The target is a DUF6973 domain-containing protein from Flavobacteriaceae.

Target sequence: MNLWRQLKSLDISALWALLKLCLRHPFRVIPTIRATRECVSVCDQHFGKRHHRNSPANAFRHALWNYYIARECNMGDTGHSKILEWTKKITDWHEVFSKNDFLAREMDLHNNRLGRLLFGQDPNMEAEEIITLLKSKLTTSIKISSPKELQTADKLTFVHLLDPKIQ

Starting minibinder: QEEISEEELFELAFKFFSVIFKLAFASSSDDDDDEVEEIMEEAMELAEELEEALEEYREQGGDEGVYLFLKMIFDISLFILEMSRI

A model of the two together, with the target as the first chain:
Amino acid sequence: MNLWRQLKSLDISALWALLKLCLRHPFRVIPTIRATRECVSVCDQHFGKRHHRNSPANAFRHALWNYYIARECNMGDTGHSKILEWTKKITDWHEVFSKNDFLAREMDLHNNRLGRLLFGQDPNMEAEEIITLLKSKLTTSIKISSPKELQTADKLTFVHLLDPKIQ
Amino acid sequence: QEEISEEELFELAFKFFSVIFKLAFASSSDDDDDEVEEIMEEAMELAEELEEALEEYREQGGDEGVYLFLKMIFDISLFILEMSRI
């Protein structure tokens, strides 16, 4: 009798939403995969296991991820606003359908938006240039503990939560 | 130079999609992090094998319709797999 509960737990609405996004823009799927793979590789190289959960390294990962998706999808004559719209939708899908609590999800959305803002300001940064810029932001990351603190945080400053063990 | 048959390609694709389904169940059920990691590693290995097999099938002159169908489903599945690493 637990098969019915397991089927309901698969999060079919999330899979359907993703399928619709990919079918509308099939040629953006591969560039997004490349961007995601490269982002994880860069983060593993620079942080090892520390770029997981709620740390400033997590903020770095989310910002870099959004920048890389936008850069990889920046092909041909596609306008930057359409590329940033795609980047927002696909990363929002990841954050909205994650099992994170509210504040952690809002933090990730903030850091995602930071990466997109940087692409909007300078879409042509070299790989080392964007990495260096984002690394310089790590020391100024603001620890937040409430939605109000997050709401007042500067849009171009990383935010992070307390140590994962406190959560 | 050994060609890959459509049967071999579909068998590999079925193995990969079965592991993706298994991974979805493990992520949504109980909390065995070691089990999820093992399934993730298996999925990444099969993803590499299937990606190579799909490109070999296309390069040897395989059916374009079969290639496009499997490639699309593979790309979406790989996308889900890679997103889980963020």

All structures and binding effects described here are computed rather than measured.

## Design 1

Problem: The starting binder is the first baseline. How do M72F, M83T and R85E, all in its helix 3, affect it?

Solution: The design ranks about level, so the baseline stays. F72 gains contact with target L19, C22, L23 and P26, while the shorter T83 keeps target W65 but loses I90, W93 and H94. E85, like R85, touches target V40. Gains and losses may cancel.

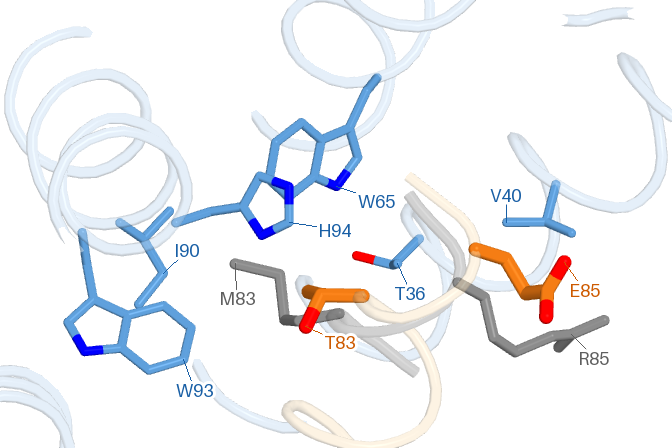
M83T and R85E, old side chains gray and new ones orange, with target residues including V40, W65 and H94 in blue. Here and below, any dashes link polar atoms that lie close in one sampled model; the text follows the consensus of the predictions, so the two can differ.

## Design 2

Problem: What follows from F25W in helix 1 and I86V at the binder's C-terminus?

Solution: It ranks lower, with no reliable placement on the target. In the baseline, F25 touches target Q6, and I86 nestles among target T36, R61, H62, W65 and H94. Enlarging the first or shortening the second may spoil the fit.

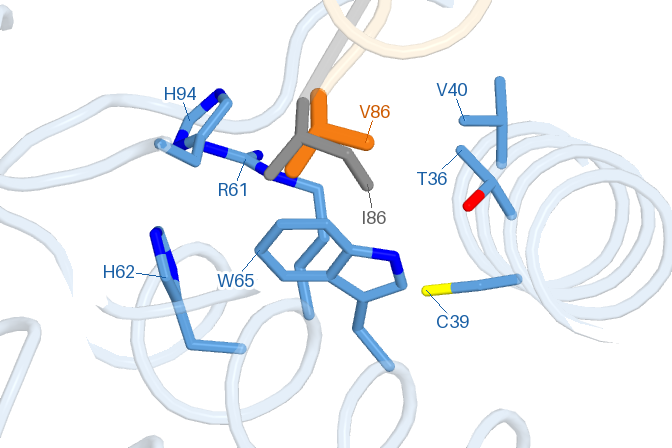
I86V beside target T36, R61, H62, W65 and H94.

## Design 3

Problem: How do D75F and R85Y, both in helix 3, fare?

Solution: They rank far lower, and the binder's position is uncertain. D75 originally grazes target I30 and I33, and R85 lies against target V40. Aromatic rings may fit poorly in place of one or both charged side chains.

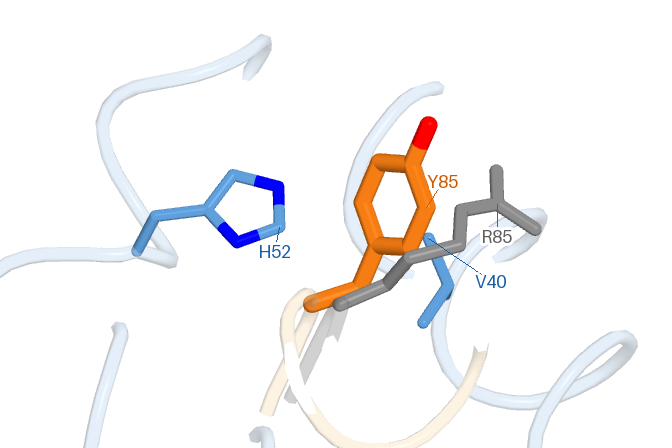
R85Y with target V40 and H52.

## Design 4

Problem: What happens with F25Y in helix 1 and F79L in helix 3?

Solution: This design ranks far higher and becomes the baseline. Y25 extends from target Q6 to M1, R5 and S9, a largely polar patch that may suit its hydroxyl. L79 keeps target T32 and I33, trading L18 and I90 for V29.

Binder F21 and I76 now meet target L10 and L18 respectively, and binder E37 forms a salt bridge with target K49. The smaller leucine may let the helices settle better, though neither edit is tested alone.

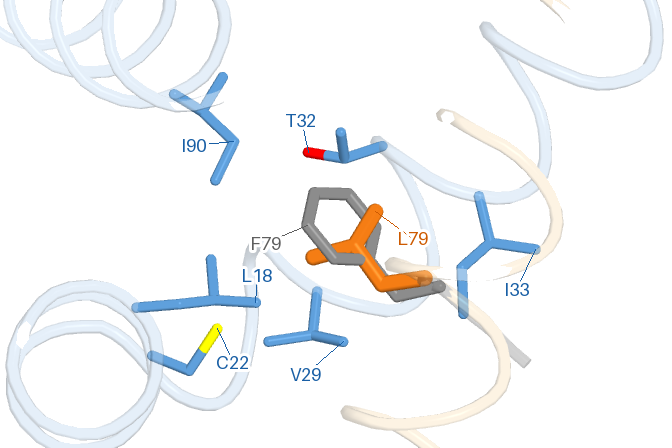
F79L among target L18, V29, T32, I33 and I90.

## Design 5

Problem: Where does pairing A24T in helix 1 with M72F in helix 3 lead?

Solution: The pair ranks higher and is carried forward. T24 reaches target F97, where alanine has no lasting contact. F72 spans target C22, L23 and P26, a hydrophobic patch where methionine meets only L23. The added packing plausibly outweighs binder Y25 losing target R5 and binder L79 losing target V29.

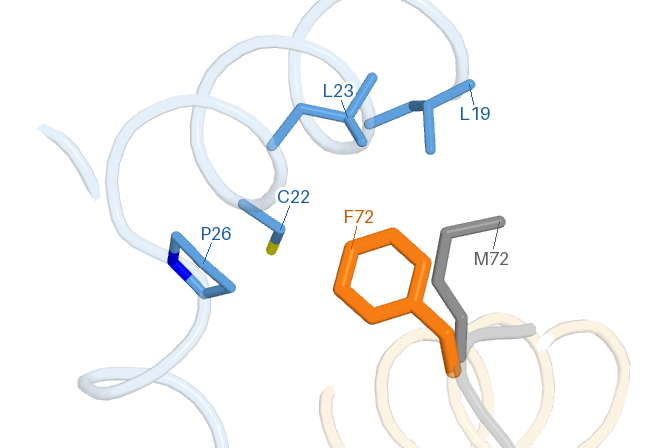
M72F beside target L19, C22, L23 and P26.

## Design 6

Problem: How does the binder respond to Y25M and I86F?

Solution: It ranks lower. M25 touches target Q6, whereas Y25 has no stable contact in this baseline. F86 adds target C39, V40 and a backbone hydrogen bond to R61, but loses H94. A flat ring may match this pocket less well than branched isoleucine.

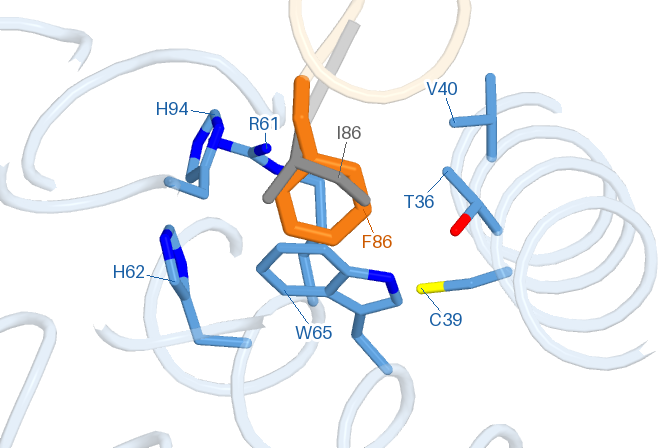
I86F with target C39, V40, R61, W65 and H94.

## Design 7

Problem: What do I4V in the binder's opening loop and E42Q in helix 2 do?

Solution: The ranking barely moves, and neither edit is kept. Both positions lack lasting target contact before and after, which probably explains the indifference.

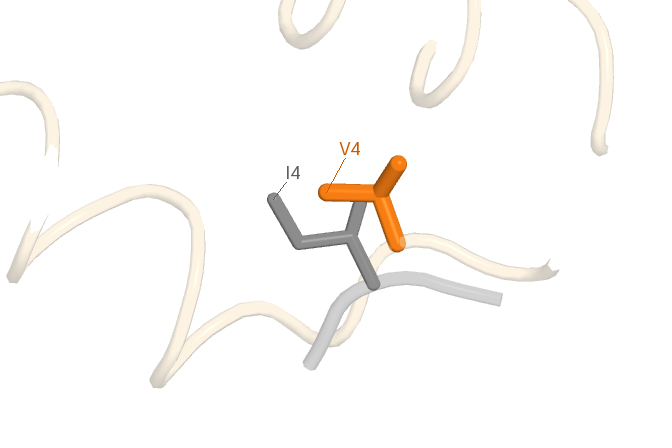
I4V, with no target residue close enough to draw.

## Design 8

Problem: What is the effect of I76M in helix 3 together with I86Q?

Solution: The result ranks far lower, without a dependable modelled complex. Baseline I76 rests on target L18, L19 and C22. Flexible methionine may fit there less snugly, and polar glutamine may replace I86 poorly against target W65 and its neighbours.

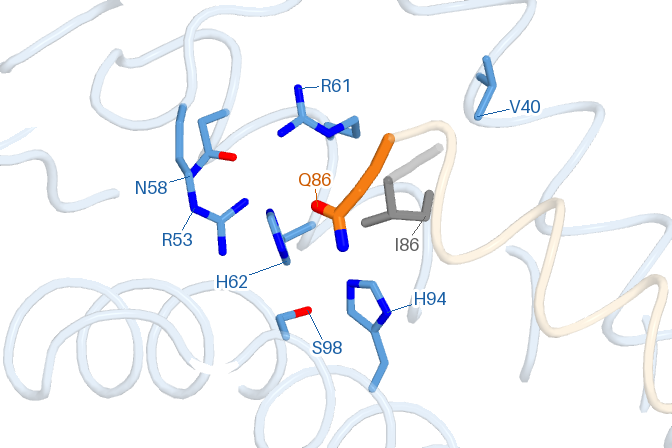
I86Q overlaid on the baseline pose, near target R61, H62 and H94.

## Design 9

Problem: How does trimming two helix 3 side chains, through I76V and M83T, turn out?

Solution: It ranks alongside the baseline, which stays. V76 keeps target L18 and C22, while binder F72 picks up the released L19. T83 loses packing against target W93 and H94 but retains W65 and the backbone hydrogen bond to H94, which may suffice.

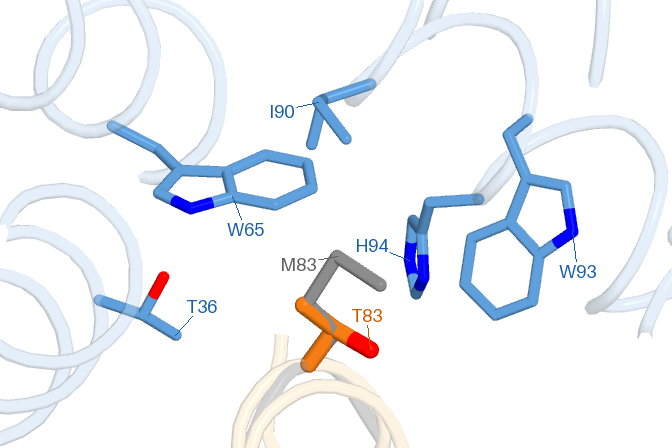
M83T beside target W65, W93 and H94.

## Design 10

Problem: What if M83T comes with the loop edit S29N instead?

Solution: Again the rank is essentially unchanged, and neither edit is adopted. N29 only brushes target S9, where serine has no steady partner. T83 behaves as in design 9, and binder I86 gains a backbone hydrogen bond to target R61. Methionine's length appears dispensable.

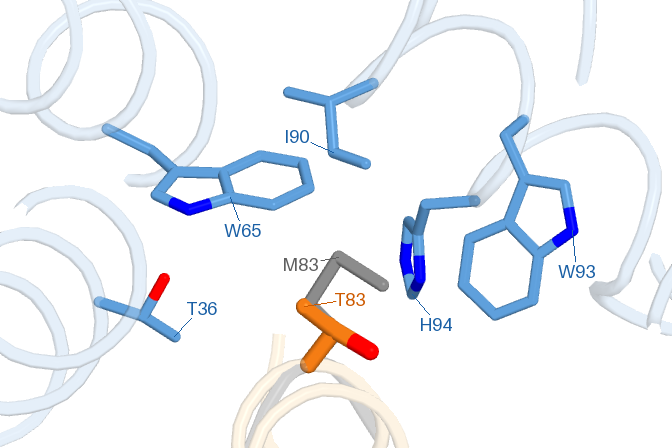
M83T with target T36, W65, I90, W93 and H94.

## Design 11

Problem: How do F72W and L78H in helix 3 fare with I86E?

Solution: They rank far lower, and no convincing placement emerges. Baseline F72 covers target C22, L23 and P26, L78 meets target I33, and I86 fills its pocket. Extra bulk at 72, polarity at 78 or charge at 86 could each disrupt this packing.

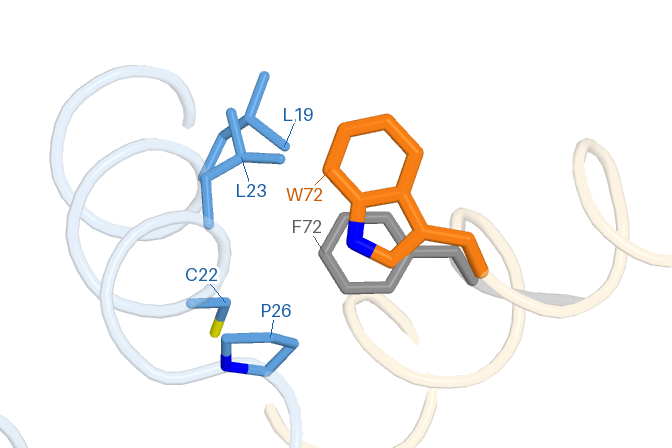
F72W overlaid on the baseline pose, near target L19, C22, L23 and P26.

## Design 12

Problem: What comes of combining Y25L, E82Y in helix 3, and I86W?

Solution: The combination ranks far lower. L25 gains target Q6. Y82 adds target I33 but exchanges the salt bridge with R37 for a hydrogen bond. W86 reaches target C39 and V40 while losing H62. Lost charge pairing or pocket crowding may outweigh the gains, which include a salt bridge from binder R85 to target D44.

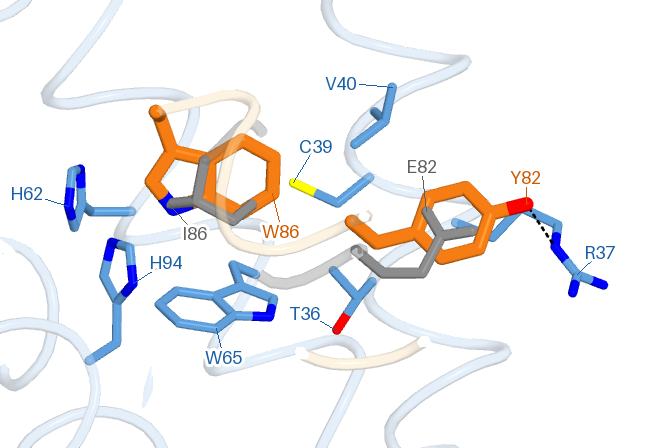
I86W and E82Y with target T36, R37, V40, H62 and W65.

## Design 13

Problem: Where do the helix 3 edits I73L and M83S place the design?

Solution: It roughly ties, leaving the baseline in place. Neither residue at 73 holds a target contact. S83 merely skims target T36, W65, W93 and H94, losing the hydrogen bond, while binder R85 pairs with target D44. Position 83 again seems tolerant of small side chains.

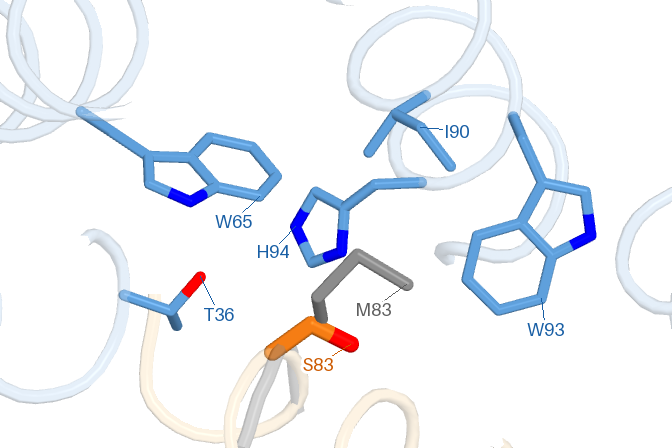
M83S near target T36, W65, W93 and H94.

## Design 14

Problem: What happens when D33L in helix 2 accompanies I86Y?

Solution: This design ranks far lower. Binder position 33 has no steady target contact either way. Y86 keeps target R61, W65 and H94 and adds V40, but loses T36 and H62. A poorly fitting ring is the likelier cause, although D33L could affect the binder's fold.

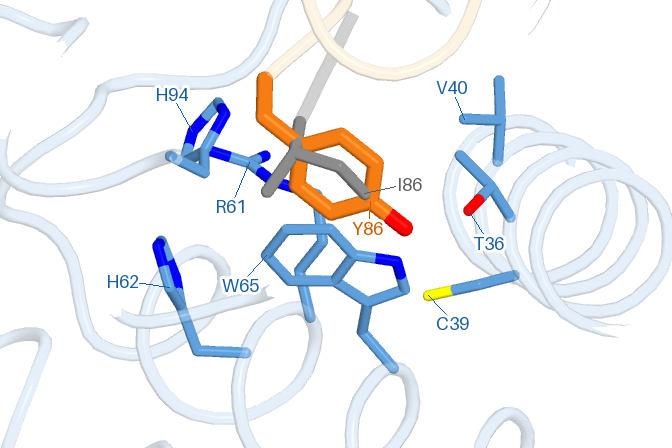
I86Y among target T36, V40, R61, H62, W65 and H94.

## Design 15

Problem: How does a design with F72L, E82M and I86G compare?

Solution: It ranks far lower and cannot be placed with confidence. The edits remove the ring facing target C22, L23 and P26, the charge paired with target R37, and the whole side chain in the pocket by target H62. Any of these losses could matter.

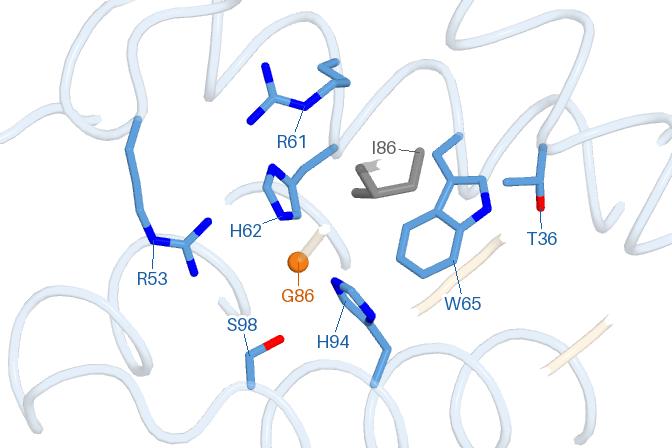
I86G overlaid on the baseline pose, near target R61, H62, W65 and H94.

## Design 16

Problem: What results from I76A, L78Y and I86V?

Solution: Together they rank lower. A76 scarcely reaches isoleucine's partners, target L18, L19 and C22, and V86 loses target T36. Y78 keeps target I33. New hydrogen bonds, from Y78 to target R37 and the V86 backbone to target R61, apparently cannot offset the thinner packing.

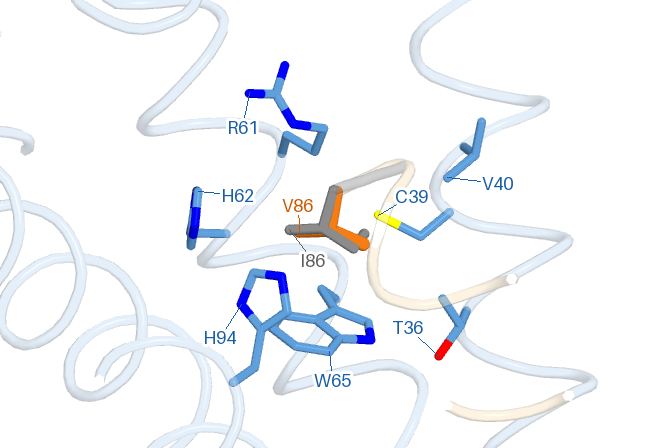
I86V with target T36, R61, H62, W65 and H94.

## Design 17

Problem: How do N-terminal Q1S and the helix 1 edits F21I and S28Q fare?

Solution: The design ranks higher, and all three are kept. Where F21 only grazes target L15, I21 sits against target L3, Q6, L7 and L10. The longer Q28 firms up serine's faint contact with target K99 and hydrogen-bonds to the backbone of target F97.

Binder S18, T24 and Y25 also gain target L3, L10 and M1 respectively, suggesting a better seated helix 1. Binder position 1 still has no steady contact, but the individual contributions are not isolated.

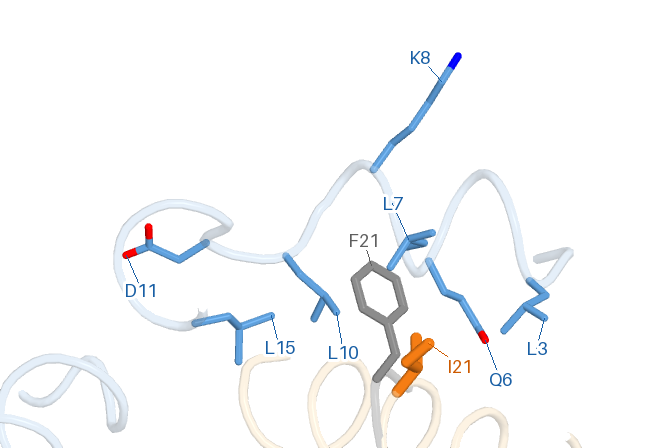
F21I beside target L3, Q6, L7, L10 and L15.

## What the predictions favor

Design 17 is the best overall. It carries Q1S, F21I, A24T, F25Y, S28Q, M72F and F79L, ranks far higher than the start, and has a confidently predicted interface.

Final sequence: SEEISEEELFELAFKFFSVIIKLTYASQSDDDDDEVEEIMEEAMELAEELEEALEEYREQGGDEGVYLFLKFIFDISLLILEMSRI

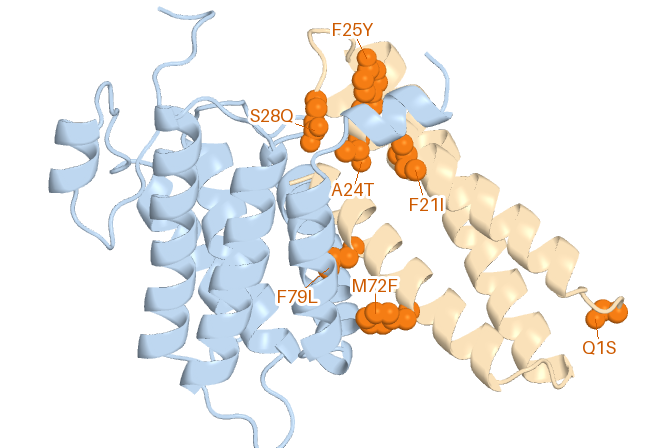
The final complex, with the target pale blue, the binder pale orange and side chains changed from the start as orange spheres.

The predictions favor a hydrophobic face on binder helix 3: F72 and I76 against the target's L18 to P26 stretch, I80 on target L18, and L78 and L79 around target I33. Acidic E82 complements target R37. On binder helix 1, they favor aliphatic I21 among the target's N-terminal leucines, T24 against target L10 and F97, Y25 near target Q6 and S9, and Q28 as a hydrogen-bond partner.

At binder position 86, isoleucine appears best suited to the pocket of target T36, R61, H62, W65 and H94. Every design with a smaller, aromatic, polar or charged replacement ranks lower, though each carries other edits too. By contrast, binder position 83 tolerates threonine or serine, and 76 tolerates valine.

With the same caution, the predictions discourage removing the binder's charge at 82, shrinking 76 to alanine, or putting rings at 75, 78 or 85. Matching the target's shape seems to count for more than adding bulk.